The target is a CENP-V/GFA domain-containing protein from an unclassified Rhodanobacter, and the starting design is a minibinder of 88 residues.

Target sequence: MTYLGSCLCGRVQFKAEGPAIDVHYCHCRMCQRATGSAFAILAWFDLGDVLWTHGRPKILRSSSTAQRGFCADCGTPLLLHYDGEHRLGLMVGTFERAADLVPLRHASLESRLPWTDISENADKDFIQPAAAVIAGSMSDTCCRLPGPQPTSSEIS

Starting design: GVEINEDEIDEQNFDYDVVKKYFKEFEEEISDEALDNILQTIQLIISEEEFEKVTRKKLTQAGIDEAVQKEILELALEVFRALQEKRQ

Folding the sequences together gives this model.
Amino acid sequence: MTYLGSCLCGRVQFKAEGPAIDVHYCHCRMCQRATGSAFAILAWFDLGDVLWTHGRPKILRSSSTAQRGFCADCGTPLLLHYDGEHRLGLMVGTFERAADLVPLRHASLESRLPWTDISENADKDFIQPAAAVIAGSMSDTCCRLPGPQPTSSEIS
Amino acid sequence: GVEINEDEIDEQNFDYDVVKKYFKEFEEEISDEALDNILQTIQLIISEEEFEKVTRKKLTQAGIDEAVQKEILELALEVFRALQEKRQ
């Protein structure tokens, strides 16, 4: 199973050979700051199964034990790596088919922002059909910055 | 071989263009993108054993002949070790 992904502007693109080893929410404060969101969602792959097919992320040391990567041109957070770890965490929101990467657990719930819902099984109703507005209908090209585009199916 | 200048290897601002010059003799055997992937591995991994394992996998994925893979890997290990000295 091959997953494709990119940053917002398309200048960093990758493929990941699956299945993902693990997919989870992370509520830790570092993930909140790194993404500017209430949490990150990370899909973990063996480092050897991830290939940067266009460009490459800029890497920063984010703590004494972790590095993070992002697109230097558009700022999209892309990866998290812990020292000595053979796995690479990729931000689920950067995948072309992000809906196929279902998070099965929550990490760092002690740091969860109290106004977020933490449904493990999507037991909550879709009161807001934002997924249709944000993901499919808007993912084609409406928010992409200038740069190389994903080549799959010419959907944009 | 190629002499690695350890002062050119900076963990916090890893300069791919500077490091890629050490691999110039292989420019017809390895694409720029494949080399970028190997250099990303050097930047992320701190265990030499794991680095070698992952780098071999990426070289094979790039379709590089086994004999050439050995030469590229040996040079990549020299760069890796130079980076490890900076980490200490």

All structures and outcomes here come from a structure prediction model rather than from measurement, so real binding may differ.

The binder lies against a patch of target strands and loops. Its second helix brings D36 to the target's R56, N37 to L51 and W52, and Q40 to W52, P57 and I59. Y16, in the binder's first helix, also rests on the target's R56. A binder loop carrying L44, I45 and I46 reaches the target around L47, H81, D83 and G84. The binder's third helix runs past a short target helix made of L47, G48 and D49.

Each trial makes one swap in the template, meaning the best design so far, and is judged against it. Swaps always name binder residues.

Trial 1. The binder's loop residue L44 packs against the target's I59, Q67 and H81, and its backbone forms a hydrogen bond with H81. What does L44I do?

Prediction: The variant is a poorer predicted binder, and the model cannot place it reliably on the target. Isoleucine is as large and as hydrophobic as leucine but branches right next to the backbone, so the likely trouble is shape. L44 stays.

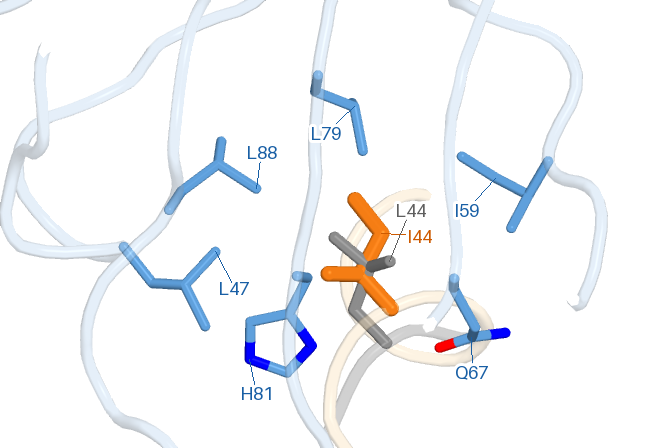
The L44I swap near target residues I59, Q67 and H81, with the old side chain in gray, the new one in orange and the target's residues in blue. In every panel, a dashed line is a polar contact in that particular model; the text follows the consensus of the predictions, so the two can differ.

Trial 2. V54, in the binder's third helix, rests on the target's L47. How does V54R fare?

Prediction: Computed binding goes down, and no dependable pose emerges. Valine and leucine make a natural hydrophobic pair, and a long, charged arginine probably fits badly in that spot. The template keeps V54.

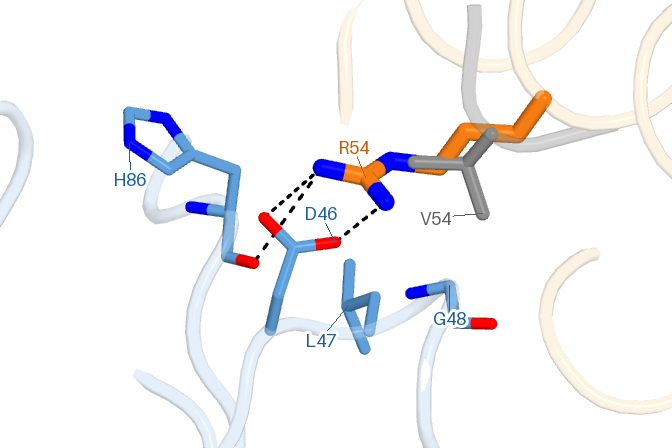
The V54R swap beside target residues D46, L47 and G48.

Trial 3. The binder's loop residue I46 lies against the target's D83 and G84. What follows from I46R?

Prediction: Predicted affinity is about the same. The arginine ends up close to the target's R61, which is also positive, and forms no salt bridge with D83. The position seems to tolerate a charge without profiting from this one, and the swap is not kept.

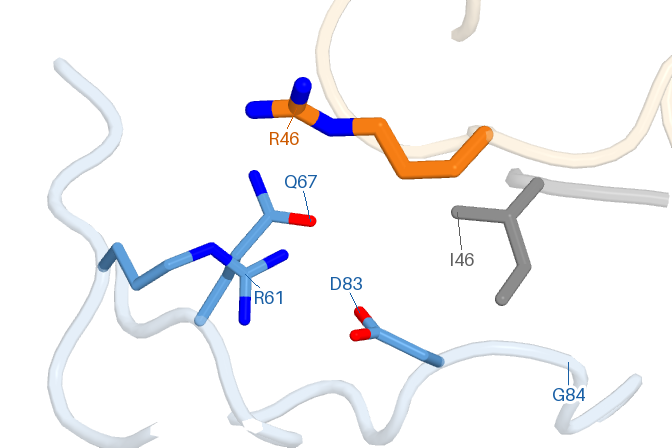
The I46R swap with target residues R61, D83 and G84.

Trial 4. Q43, in the binder's second helix, only grazes the target's I59 and Q67. What is the effect of Q43K?

Prediction: The swap is expected to hurt, and the binder's placement becomes uncertain. Such light contacts do little to explain the loss, though a positive charge may be unwelcome beside the hydrophobic I59. Q43 remains.

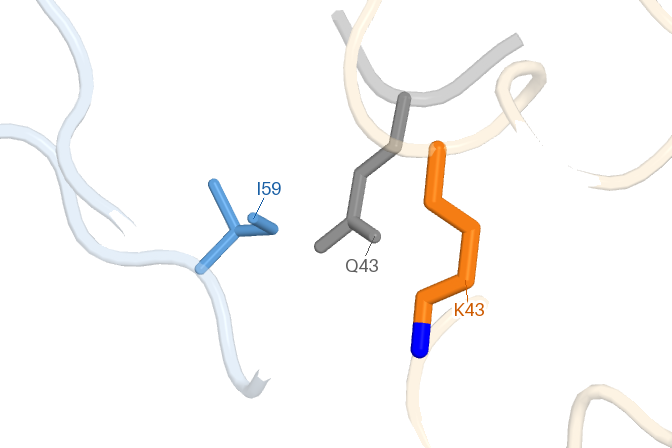
The Q43K swap next to the target's I59.

Trial 5. The binder's L44 sits against the target's I59, Q67 and H81, with a backbone hydrogen bond to H81. What happens with L44M?

Prediction: This variant is a better predicted binder. M44 packs on the target's H81, but the other contacts at this position drop away, as does the packing of the binder's Q40 on the target's I59. The contacts therefore do not explain the gain. Methionine is flexible and unbranched, and may settle into the site more easily than leucine or isoleucine. L44M joins the template.

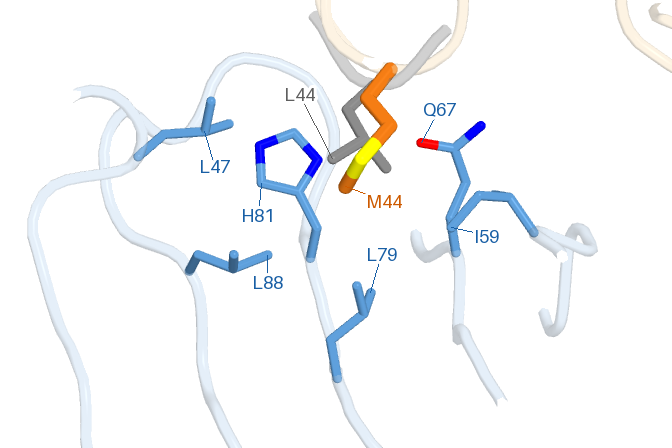
The L44M swap among target residues L47, I59, Q67 and H81.

Trial 6. The binder's M44 now leans on the target's H81. What does M44A bring?

Prediction: Predicted affinity decreases sharply, with no trustworthy pose. Alanine leaves only a methyl group, which presumably cannot fill the space. Together, the variants at position 44 suggest a need for a long hydrophobic side chain with no branch beside the backbone. M44 is retained.

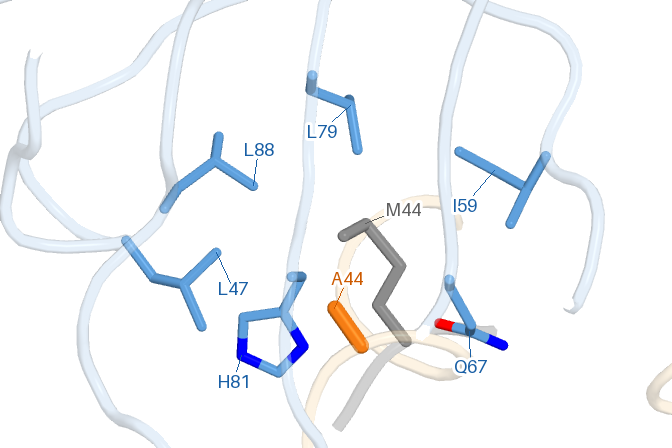
The M44A swap among target residues L47, I59 and H81.

Trial 7. D36, in the binder's second helix, forms a salt bridge with the target's R56. How does D36E compare?

Prediction: The swap is predicted to weaken binding, and the model is unsure where the binder sits. Glutamate keeps the charge but carries it one carbon farther out. That extra reach may be awkward in this particular template, although without a pose the cause is unclear. D36 stays.

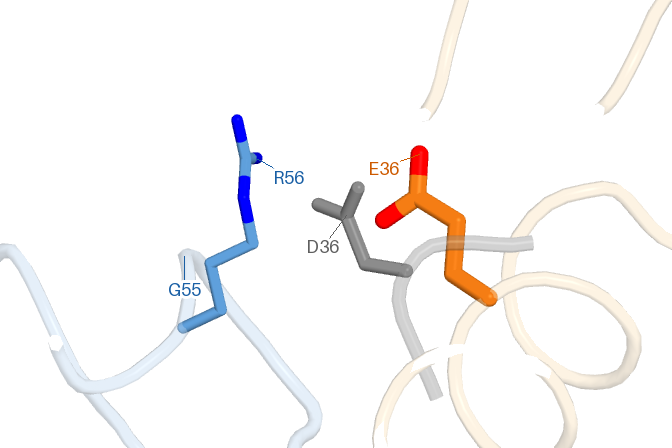
The D36E swap near target residues G55 and R56.

Trial 8. N37, in the binder's second helix, packs on the target's L51 and W52 and forms a hydrogen bond with the backbone of W52. What comes of N37I?

Prediction: Computed binding goes down, and the complex has no well-defined arrangement. Isoleucine might suit the hydrophobic neighbours, but its side chain cannot form a hydrogen bond. A backbone group on the target's strand is probably left without a partner. The swap is dropped.

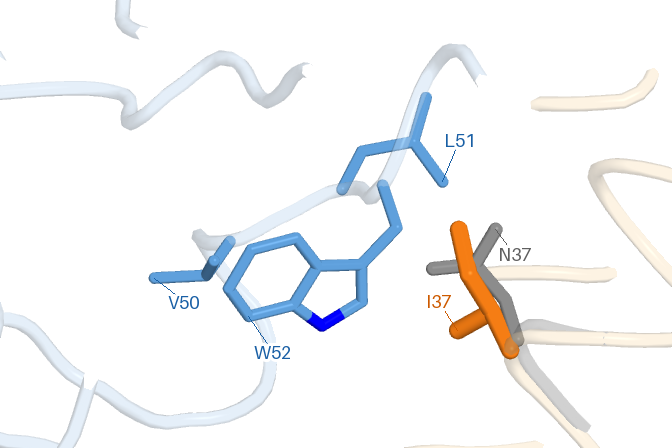
The N37I swap, laid onto the earlier design's pose, beside target residues V50, L51 and W52.

Trial 9. The binder's N37 still touches the target's L51 and bonds to the backbone of W52. What about N37L?

Prediction: The result is a much poorer predicted binder that the model cannot dock convincingly. Leucine is close to asparagine in outline but lacks its amide, which points to the polar group as the important feature. N37 remains.

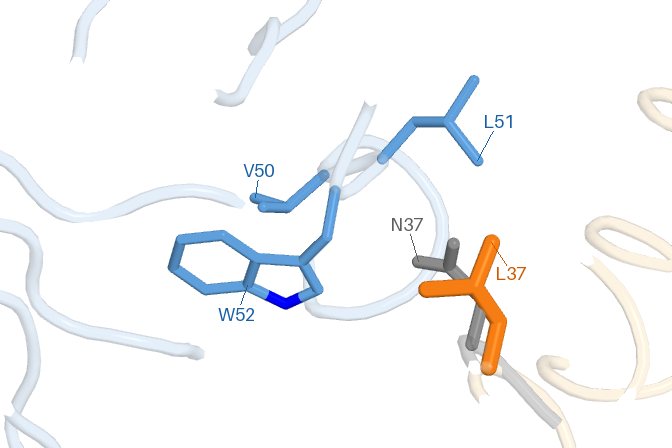
The N37L swap beside target residues V50, L51 and W52.

Trial 10. At the same site, where the binder's N37 meets the target's L51 and W52, what does N37W do?

Prediction: It is expected to hurt badly, again leaving the pose unresolved. Tryptophan has an NH group, but on a bulky ring that is unlikely to reach the spot the amide occupies. All three replacements fit the idea that this site needs a compact hydrogen-bonding side chain. The template keeps N37.

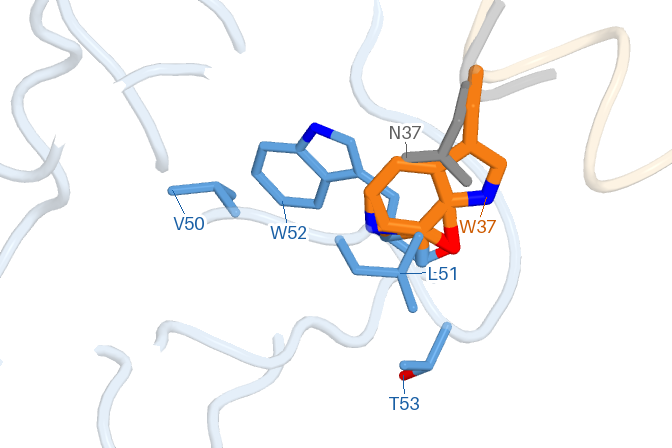
The N37W swap with target residues L51, W52 and T53.

Trial 11. K57, in the binder's third helix, lies over the target's G48 and makes a salt bridge with D49. How does K57L turn out?

Prediction: Predicted affinity decreases, and no reliable placement is found. Leucine cannot pair with an aspartate, so the missing salt bridge is the likely cost. K57 is retained.

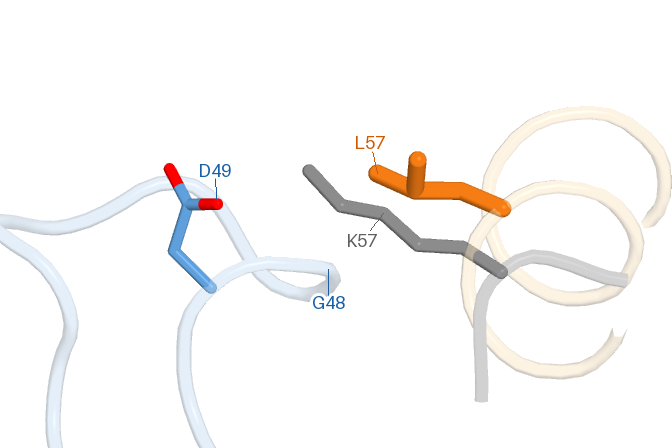
The K57L swap near target residues G48 and D49.

Trial 12. Y16, in the binder's first helix, packs against the target's R56. What is the result of Y16Q?

Prediction: This swap is predicted to weaken binding and leaves the binder's position in doubt. An aromatic ring gives arginine a broad, electron-rich face to lie against, which glutamine probably cannot replace. Y16 stays.

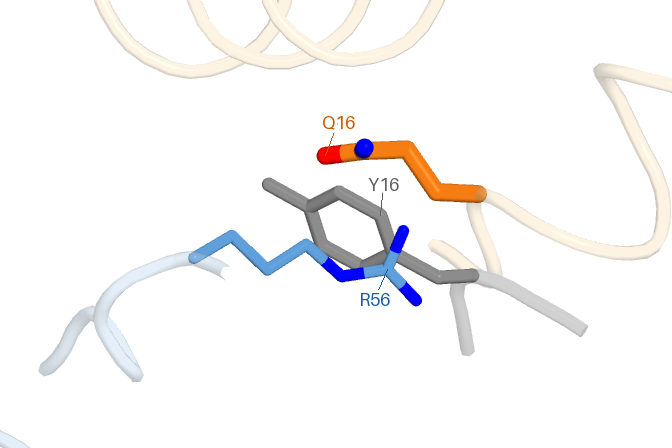
The Y16Q swap next to the target's R56.

Trial 13. K53, in the binder's third helix, has no consistent contact with the target. What does K53R do?

Prediction: Computed binding goes up by a large margin. R53 forms a salt bridge with the target's D46. Arginine reaches a little farther than lysine and can hold a carboxylate with paired hydrogen bonds, which may be why the same charge now finds a partner. It may also offset the binder's E50, whose negative charge lies near that aspartate. K53R is carried forward.

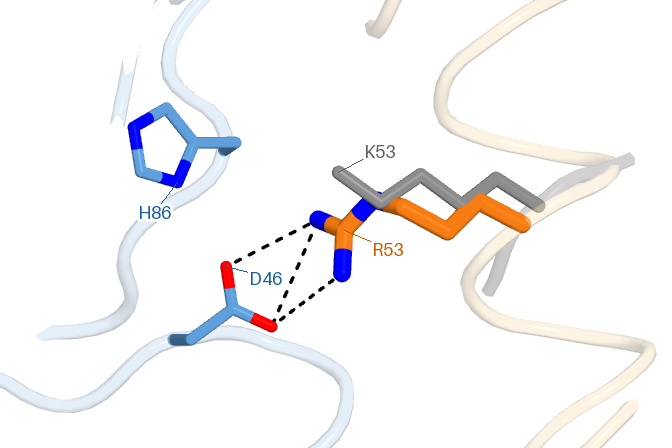
The K53R swap with target residues D46 and H86.

Trial 14. In the template that now carries M44 and R53, the binder's D36 packs on the target's R56 and forms a salt bridge with it. How does D36E fare here?

Prediction: Predicted affinity is essentially unchanged. E36 keeps both the packing and the salt bridge. Elsewhere, the binder's Q40 regains contact with the target's I59 but loses a hydrogen bond to W52, and the binder's K20 is no longer close to the target's R56. The contrast with trial 7 suggests that an interface reinforced by R53 can absorb a change that the earlier one could not. D36 is kept.

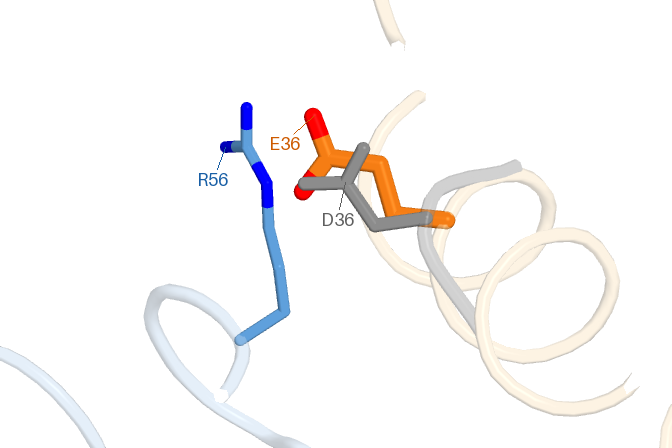
The D36E swap beside the target's R56.

Trial 15. T55, in the binder's third helix, makes no lasting contact with the target. What follows from T55V?

Prediction: The swap is predicted to strengthen binding. V55 makes no lasting contact either, so the interface offers no explanation. Replacing threonine's hydroxyl with a methyl group may improve the binder's own packing and steady this helix. T55V enters the template.

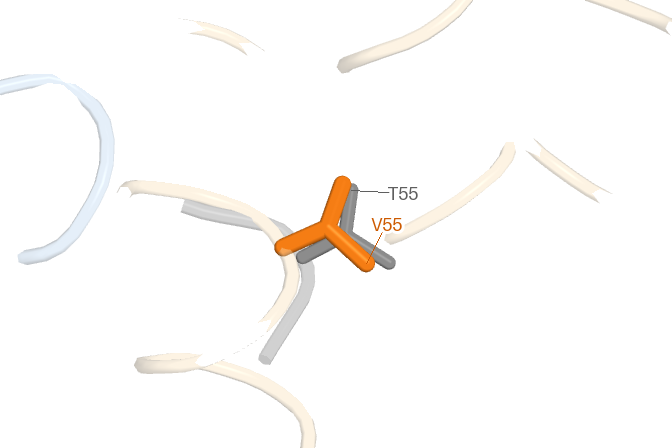
The T55V swap, with no target residue close enough to be drawn.

Trial 16. E33, in the binder's second helix, brushes the target's T53 and H54. What is the effect of E33D?

Prediction: Computed binding holds about level. D33 makes only faint contact with the target's W52, T53, H54 and G55. Neither acid engages firmly, so side-chain length seems to matter little here. The template keeps E33.

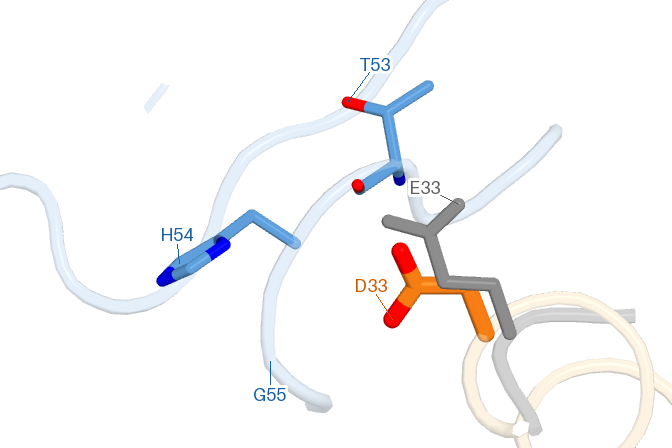
The E33D swap near target residues T53, H54 and G55.

Trial 17. The binder's loop residue I45 now packs on the target's D83 and shares a backbone-to-backbone hydrogen bond with G84. What happens with I45N?

Prediction: Predicted affinity increases greatly. N45 preserves both contacts and adds a hydrogen bond to the target's D83, while its backbone bonds to Q67. Farther along the binder, E11 now packs on the target's R61, and Q12 packs on L60 and bonds to the backbone of R61. An amide probably suits these polar surroundings better than a hydrocarbon does, and may seat the loop so that the neighbouring surface can close in. I45N is adopted.

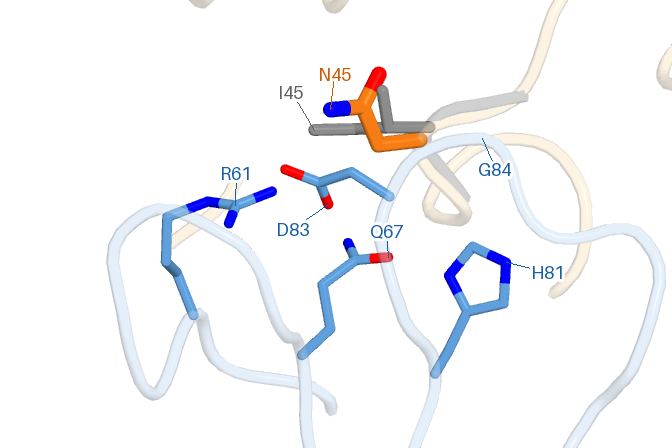
The I45N swap among target residues Q67, D83 and G84.

The best design overall is L44M/I45N/K53R/T55V. It is a far better predicted binder than the start, and its interface is modelled with confidence.

Final design: GVEINEDEIDEQNFDYDVVKKYFKEFEEEISDEALDNILQTIQMNISEEEFERVVRKKLTQAGIDEAVQKEILELALEVFRALQEKRQ

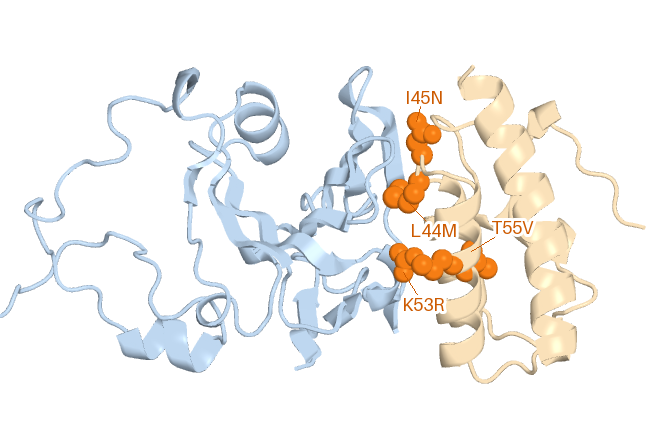
The whole final complex, with the target in pale blue, the binder in pale orange and the side chains that differ from the start as orange spheres.

For this target, the predictions favor a hydrophobic centre bordered by well-placed polar groups. Binder position 44 does best with a long, flexible methionine, which in the final model packs on the target's L47, I59 and H81. A small hydrophobic residue at 54 also covers L47. Asparagine is preferred at 37, for the backbone of the target's W52, and at 45, for its D83. The target's D46 and D49 call for positive partners, arginine at 53 and lysine at 57. Its R56 is well served by an aromatic ring at 16 and an aspartate at 36, though the final model gives the salt bridge to the binder's D17. Away from the interface, valine is favored over threonine at 55.

The swaps expected to hurt, and so to avoid, are alanine or isoleucine at 44, hydrophobic or bulky residues at 37, lysine at 43, arginine at 54, and removal of the charge at 57 or the ring at 16. Glutamate at 36 is neutral at best, while the swaps tried at 33 and 46 make little predicted difference.